# Fitting an antibody Fv to a helix-turn-helix regulator

The surface covered by this antibody Fv spans helices and loops of a helix-turn-helix transcriptional regulator from Enterobacterales. It mixes arginines and lysines with small polar residues, a methionine and a tyrosine.

Target sequence: MDKKYKIIRAREVMNLIGFRARSSFDYFYKDPENHFPAPVNITKSRYGWVSSEVDAWLAERLEARGRNNPGKDA

Starting Fv: VH: QVQLQESGPGLVKPSETLSLTCAVSGYSIAGNSLLGWIRQPPGKGLEWIGSIDDEGNTLYNPSLKSRVTISVDTSKNQFSLKLSSVTAADTAVYYCAGYFHGLPESDNWGQGTLVTVSS VL: QSVLTQPPSVSAAPGQKVTISCSGSSSDFGDDEISWYQQLPGTAPKKLIYDDDFRASGIPDRFSGSKSGTSATLGITGLQTGDEADYYCGTIDITDKWVFGGGTKLEIK

Computed backbone of the complex, before any changes:
């Protein structure tokens, strides 16, 4: 299977989902109730997130907003 | 809270083997980790000695590698340094350090232990 | 292996600001995540900055980090006499080796 992955780092993820404090983001992605994608290691000391997984997580939350509050987002 | 603590003899005779242990608490080193030893001779800068990961893969400073052995004991949550054939040039403060996956301030250091090489 | 180069010393007056540079010798410096450490006399190094520009826990915002091209910079504003220390840049490079600069002595005059 010819699959392509783009890895993004914590600062880019934080910008995409609206976090300014690193500690707040760290608590957020580690809380299993948020179902945020787990990071992947590049080396033992370097890690990041798969961009498409972050995008999918966002898309699910946008879809859930539409299901729970139809007509409020007009 | 993760903590690292060096232990071992503070005095080693020339030509003998310096042996130190680092005890880690607050994180399982069998989990995704990179562990290291760093030293600082009096009045000088920081020098990386070597590293070991949770799978046992080692990397050593080329200037020291013939004399260095780093090992890990995951059952005790400890890792160790042996430096053979020491001379006075090996007198330094020795720090253990760990990079622990999933922590945002991921590299953590012990407080250091002075090892003096003297007759 | 990457080589990190720092000036041996810098000085400034209390209340002023200073920058300390850390220059990389290799083309993969841009991939290195630069940390900055403060070492007060007789103590272990204390992390100030990690991943180029994030402040470590409890570090005031008068300490800042940046990286551009082959150079990283530690900025300190509102200098206090307690800031007199040795400052190191460091990284774990892409081959999983700890690498340090030679250190910079900050003198408050």
């Amino acid at each position: 299977m010819d699959k392509k992955y783009k890895i993004i780092r914590a600062r880019e993820v934080m910008n995409l989902i609206g976090f300014r404090a690193r500690s707040s983001f760290d608590y957020f992605y580690k809380d299993p109730e948020n179902h945020f994608p787990a990071p992947v290691n590049i080396t033992k000391s370097r890690y990041g997130w798969v961009s498409s997984e972050v995008d999918a997580w966002l898309a699910e939350r946008l879809e859930a907003r539409g299901r729970n509050n139809p007509g409020k987002d007009a | 809270q993760v903590q690292l603590q060096e232990s071992g003899p503070g005095l080693v005779k020339p030509s003998e083997t310096l042996s130190l242990t680092c005890a880690v608490s607050g994180y399982s080193i069998a989990g995704n980790s990179l562990l290291g030893w760093i030293r600082q001779p009096p009045g000088k800068g920081l020098e990386w000695i070597g590293s070991i990961d949770d799978e046992g893969n080692t990397l050593y400073n080329p200037s020291l590698k013939s004399r260095v052995t780093i090992s890990v004991d995951t059952s005790k949550n400890q890792f160790s340094l042996k430096l053979s054939s020491v001379t006075a040039a090996d007198t330094a403060v020795y720090y253990c350090a760990g990079y622990f996956h999933g922590l945002p301030e991921s590299d953590n250091w012990g407080q250091g232990t002075l090892v003096t090489v003297s007759s | 292996q990457s080589v990190l180069t720092q000036p041996p010393s810098v000085s400034a007056a209390p209340g002023q600001k200073v920058t300390i540079s850390c220059s990389g010798s290799s083309s993969d410096f841009g991939d290195d995540e630069i940390s900055w450490y403060q070492q007060l006399p007789g103590t272990a190094p204390k992390k100030l900055i990690y991943d180029d520009d994030f402040r470590a826990s409890g570090i005031p915002d008068r300490f800042s980090g940046s990286k551009s091209g082959t150079s990283a910079t530690l900025g300190i504003t509102g200098l206090q006499t307690g800031d007199e220390a040795d400052y190191y840049c460091g990284t774990i490079d892409i081959t999983d080796k700890w690498v340090f600069g030679g250190g910079t002595k900050l003198e408050i005059k």

Binder residues carry a VH or VL label and are numbered sequentially along each chain; unlabelled residues belong to the target. Each mutant was made from the best design so far, called the parent. Every structure and outcome here was computed, and none was measured.

## 1. VL D31N/F54W

Scoring of VL D31N/F54W placed its predicted binding about level with the starting design, which remained the parent. The changes removed a charge from CDR-L1 and enlarged a ring in CDR-L2. Neither design could be placed reliably on the target, so contacts offered no explanation.

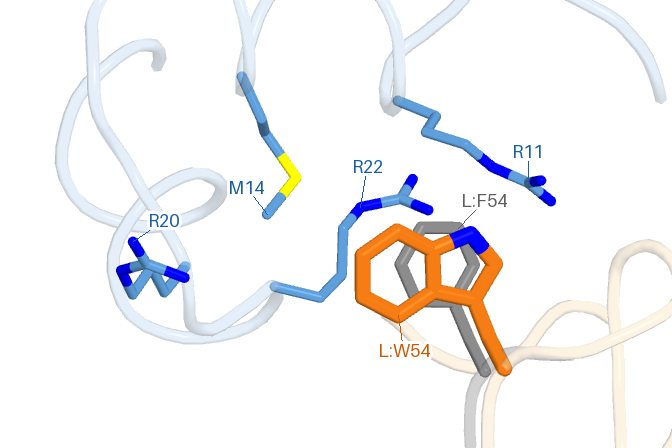
VL F54W near target R11, M14, R20 and R22, with the old side chain gray, the new one orange and target residues blue. In every panel, a dashed line is a polar contact in that particular model; the text counts only contacts that most of the models share.

## 2. VH Y99F

With VH Y99F, predicted affinity rose, and the mutant became the parent. Removing this CDR-H3 hydroxyl gave a well-defined complex, with the phenyl ring against target S45. The site may suit a less polar ring, though the uncertain starting pose prevented a direct comparison.

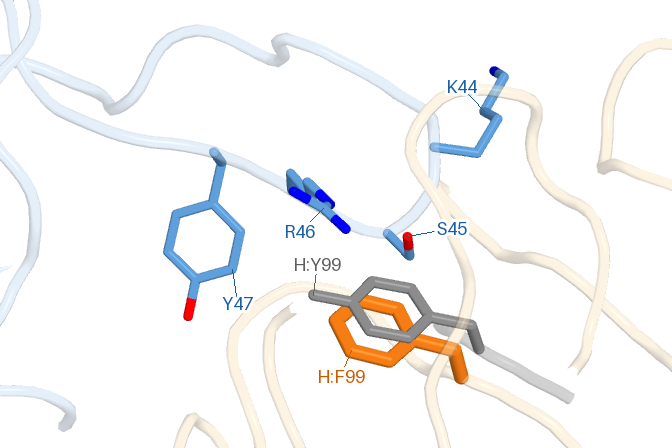
VH Y99F beside target K44, S45, R46 and Y47.

## 3. VH E55D and VL E33Y

Scoring VH E55D with VL E33Y suggested better predicted binding, and both were kept. In CDR-H2, VH E55 had only grazed target K44, whereas the shorter aspartate formed a salt bridge with it.

In CDR-L1, VL Y33 traded the glutamate's salt bridge to R9 for a hydrogen bond, lay against R9 as well as R46, and hydrogen-bonded to the Y47 backbone. Nearby, VL D52 paired with R9 and VL F54 met A10, although positive VL K67 also came close to R9. Either change could have driven the gain.

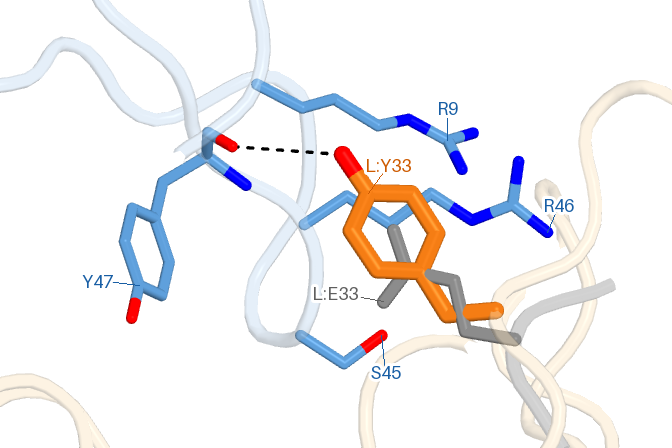
VL E33Y with target R9, S45, R46 and Y47.

## 4. VL Y33N

For the VL Y33N mutant, the interface was predicted to bind worse, so tyrosine stayed. Asparagine still hydrogen-bonded to target R9 but no longer rested on either arginine. The VL D52 bridge to R9 and the VL F54 contact with A10 also disappeared. A hydrogen bond apparently could not replace the ring.

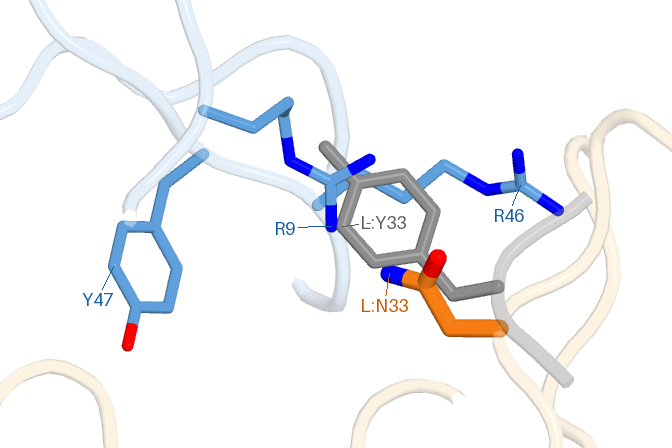
VL Y33N beside target R9, R46 and Y47.

## 5. VH S106G

Scoring of VH S106G put it above the parent in predicted binding, and it was carried forward. Neither residue at this CDR-H3 position touched the target consistently. Target K44, however, gained a hydrogen bond from VH N32 and packing from VL D96, so glycine may have let the surrounding loops settle differently.

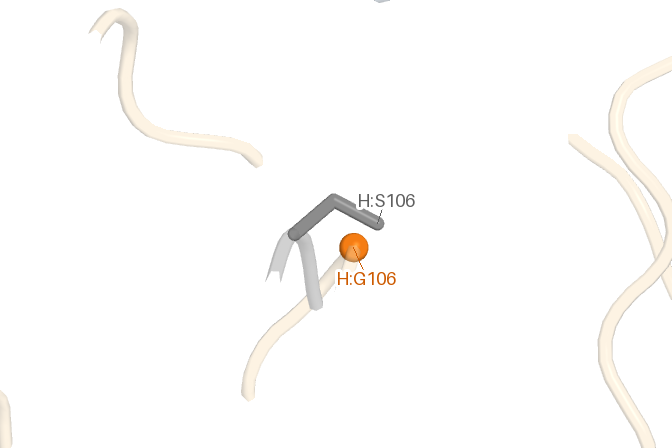
VH S106G, with no target residue near enough to draw.

## 6. VL Y33F/I94T

With VL Y33F/I94T, predicted affinity stayed about where it was, and the parent was retained. Phenylalanine lost the hydrogen bonds to target R9 and Y47 but still lay against R9 and R46. In CDR-L3, threonine pressed on R46 where isoleucine had only brushed it, while VH F99 lost contact with K44. The ring seemed to matter more than its hydroxyl, unless threonine masked a loss.

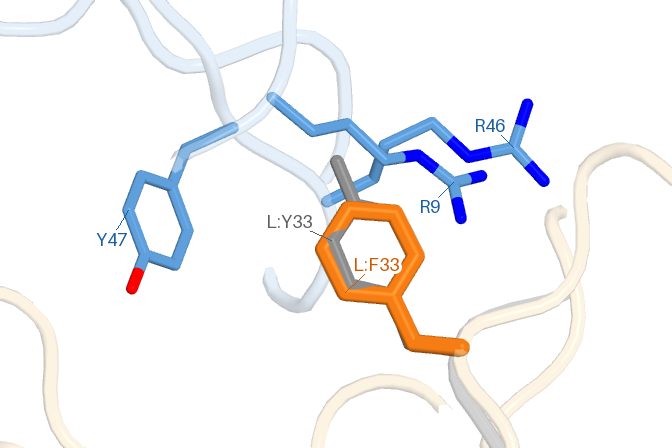
VL Y33F with target R9, R46 and Y47.

## 7. VL Y33H/D96N

Scoring VL Y33H/D96N pointed to poorer predicted binding, and neither change was kept. Histidine preserved the contacts with target R9 but lost R46 and Y47, perhaps because its ring is smaller. In CDR-L3, VL N96 only skimmed K44, where aspartate had packed, and the VH N32 hydrogen bond to K44 vanished. Either site could have been responsible.

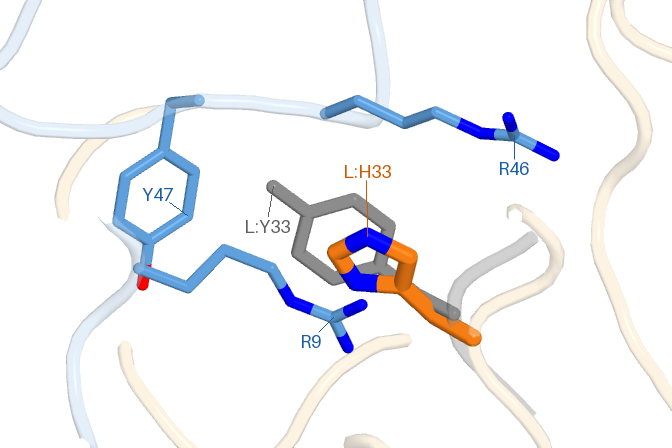
VL Y33H near target R9, R46 and Y47.

## 8. VH H101L

For VH H101L, the modelled interface bound worse, and histidine was retained. Leucine at this CDR-H3 position packed against target N41 and Y47 but could not make histidine's hydrogen bond to N41. VL D51 gained a hydrogen bond to Y47, while VH N32 and VL D96 let go of K44. The new contacts apparently did not repay the losses.

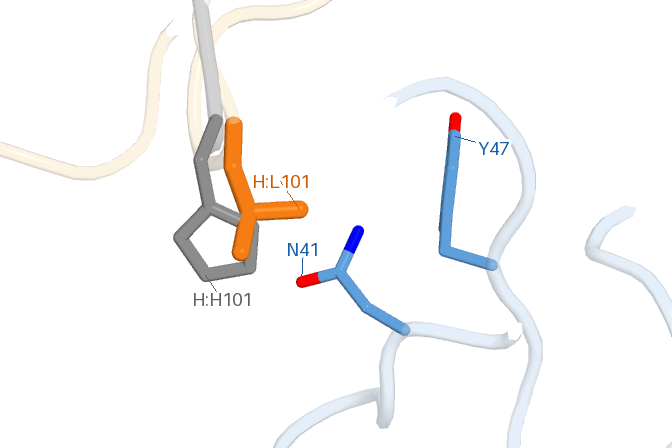
VH H101L beside target N41 and Y47.

## 9. VL G30E/D31P

Scoring of VL G30E/D31P placed its predicted binding above the parent, which it replaced. Neither new CDR-L1 residue held a lasting target contact, whereas glycine had brushed R9 and aspartate had made a backbone hydrogen bond with R46.

Their neighbours rearranged: VL D32 switched its salt bridge from R46 to R9, and VL T91 gained a hydrogen bond to R46. Hydrogen bonds from VH N32 to K44 and VL Y33 to Y47 were lost. Proline restricts the backbone and may have reshaped the loop, but neither change was tested alone.

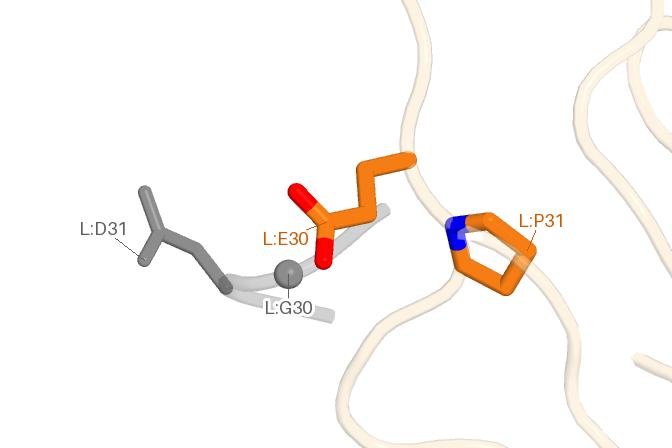
VL G30E/D31P, with the old binder laid onto the new pose and no target residue near enough to draw.

## 10. VL Y33E

With VL Y33E, predicted affinity fell sharply, and the parent stood. The restored glutamate touched target R46 but not R9. VL D32 regained its bridge to R46, while VL T91 lost its hydrogen bond there. Even beside arginines, a broad ring seemed more useful at this position than a negative charge.

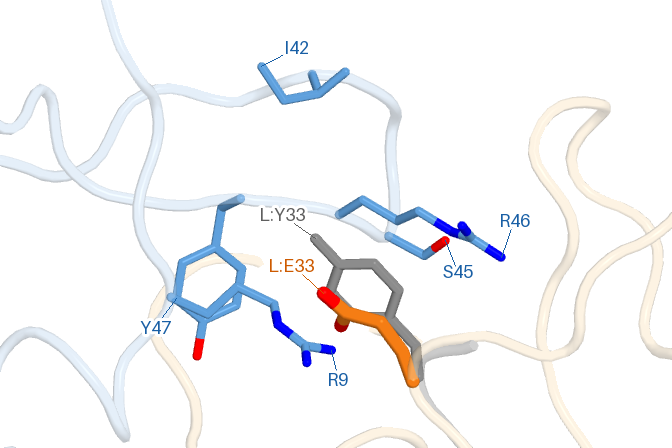
VL Y33E with target R9, I42, S45, R46 and Y47.

## 11. VL D32E/D93Y

Scoring VL D32E/D93Y suggested far poorer predicted binding, and both changes were dropped. The longer VL E32 kept the salt bridge to target R9 but lost the backbone hydrogen bond with R46, which also lost its bond to VL T91. VL position 93, in CDR-L3, stayed at the fringe of S45 and R46. Disruption around R46 was a plausible cause, though either change could have produced it.

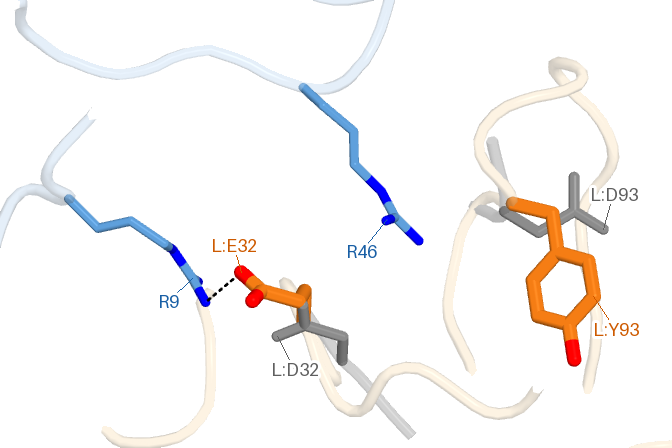
VL D32E/D93Y near target R9 and R46.

## 12. VL Y50K/I92L

For VL Y50K/I92L, the interface was predicted to bind far worse, leaving the parent in place. Framework residue VL Y50 had rested against target R22, and lysine put a positive charge beside that arginine. In CDR-L3, leucine preserved isoleucine's packing on S45 and backbone hydrogen bond with R46. Repulsion and lost packing at R22 were the likelier explanation, although the changes were not separated.

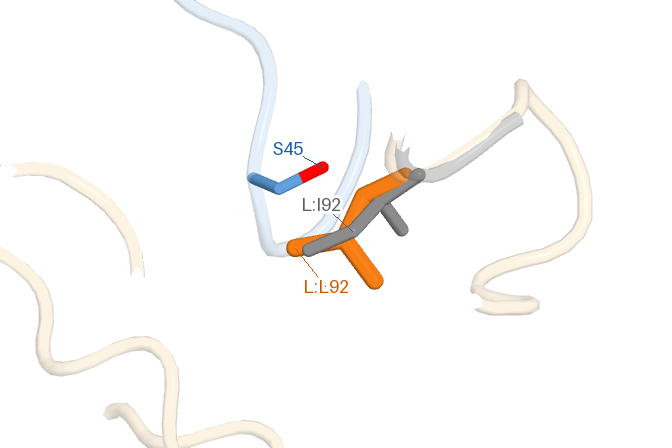
VL I92L beside target S45.

## 13. VH D54N and VL T91G

Scoring of VH D54N with VL T91G put predicted binding below the parent, and the pair was set aside. In CDR-H2, asparagine reduced a salt bridge with target K44 to a hydrogen bond. In CDR-L3, glycine removed threonine's hydrogen bond to R46. New links from VH N32 to K44, VL E30 to R46 and VL D32 to R9 apparently did not compensate.

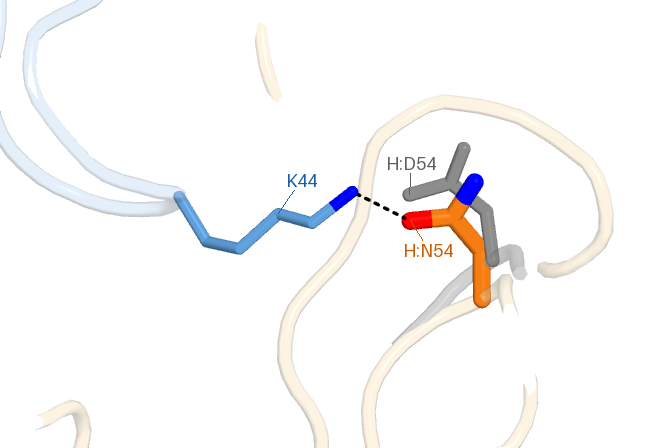
VH D54N beside target K44.

## 14. VL Y33L

With VL Y33L, computed affinity dropped steeply, so tyrosine stayed. Leucine lay against target R9 but missed R46. The VL D52 bridge to R9 went too, as did the hydrogen bonds from VL T91 and VL I92 to R46. A branched hydrophobic side chain seemed a poor substitute for a flat aromatic face.

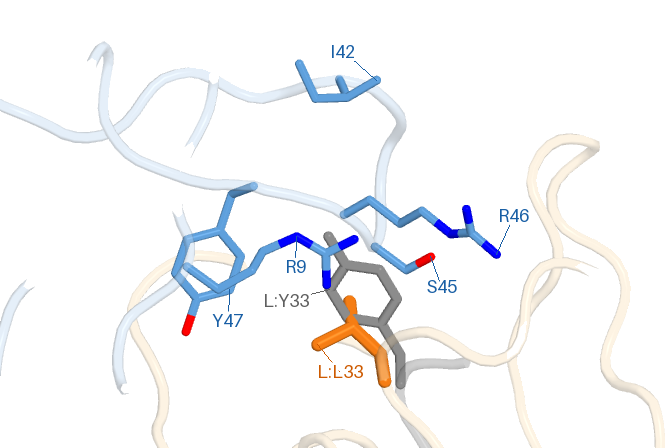
VL Y33L with target R9, I42, S45, R46 and Y47.

## 15. VL D32N/F54L

Scoring VL D32N/F54L indicated much poorer predicted binding, and the mutant was discarded. In the parent, VL D32 engaged target R9 and R46, while VL F54 covered A10, R11, M14 and R22. Without that charge and ring, the Fv had no dependable placement, so the loss could not be traced to particular contacts.

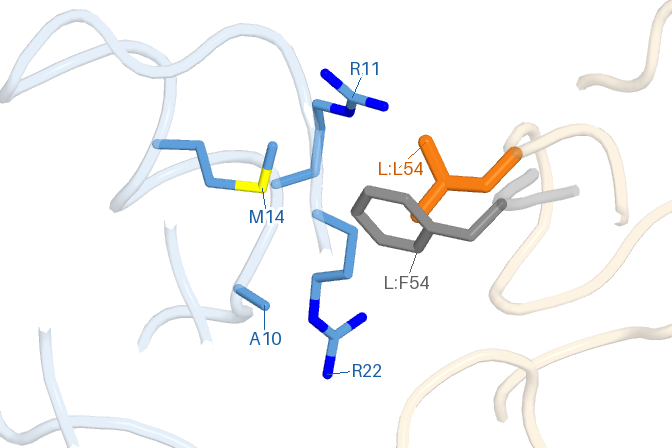
VL F54L near target A10, R11, M14 and R22.

## 16. VH H101Q and VL D53E

For VH H101Q with VL D53E, the modelled interface bound about as well as before, and the parent was kept. Glutamine preserved the hydrogen bond to target N41, and glutamate in CDR-L2 preserved the salt bridge to R11. Each added packing against its partner, with no evident net benefit.

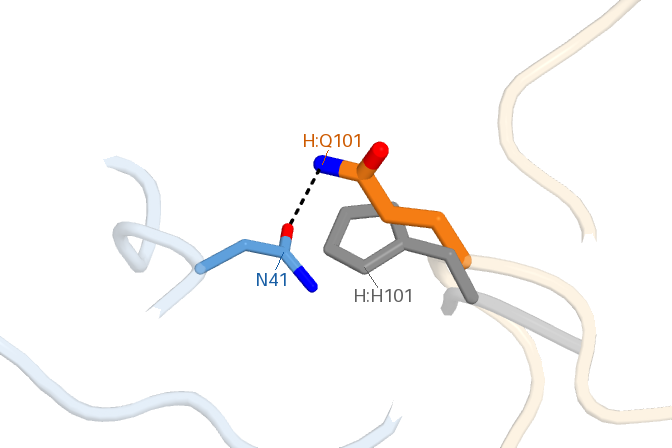
VH H101Q beside target N41.

## What this target wants from a binder

The best design came from mutant 9 and carried VH E55D/Y99F/S106G and VL G30E/D31P/E33Y. It had a confidently modelled interface and was predicted to bind far better than the start.

Final Fv: VH: QVQLQESGPGLVKPSETLSLTCAVSGYSIAGNSLLGWIRQPPGKGLEWIGSIDDDGNTLYNPSLKSRVTISVDTSKNQFSLKLSSVTAADTAVYYCAGFFHGLPEGDNWGQGTLVTVSS VL: QSVLTQPPSVSAAPGQKVTISCSGSSSDFEPDYISWYQQLPGTAPKKLIYDDDFRASGIPDRFSGSKSGTSATLGITGLQTGDEADYYCGTIDITDKWVFGGGTKLEIK

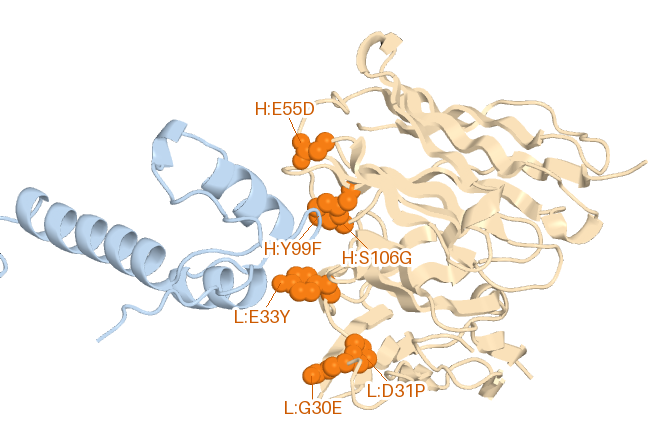
The final complex, with the target pale blue, the binder pale orange and side chains that differ from the start as orange spheres.

The predictions favored acidic partners for the target's positive charges: VH D54 and VH D55 at K44, VL D32 and VL D52 at R9, VL D53 at R11, and VL D51 at R22. They also favored aromatic faces, most clearly tyrosine, or probably phenylalanine, at VL 33 against R9 and R46. VL Y50 on R22, VL F54 on the patch around M14, and VH F99 on S45 and Y47 supplied further rings.

Hydrogen bonds appeared useful from histidine or glutamine at VH 101 to N41, and from VL T91 to R46. Loop changes without direct contacts also helped, namely VH S106G and the VL G30E/D31P pair.

The predictions argued against non-aromatic residues at VL 33 and leucine at VH 101. Less directly, paired changes warned against placing a positive charge near R22, neutralizing the acids facing R9 or K44, and disturbing the hydrogen bonds around R46.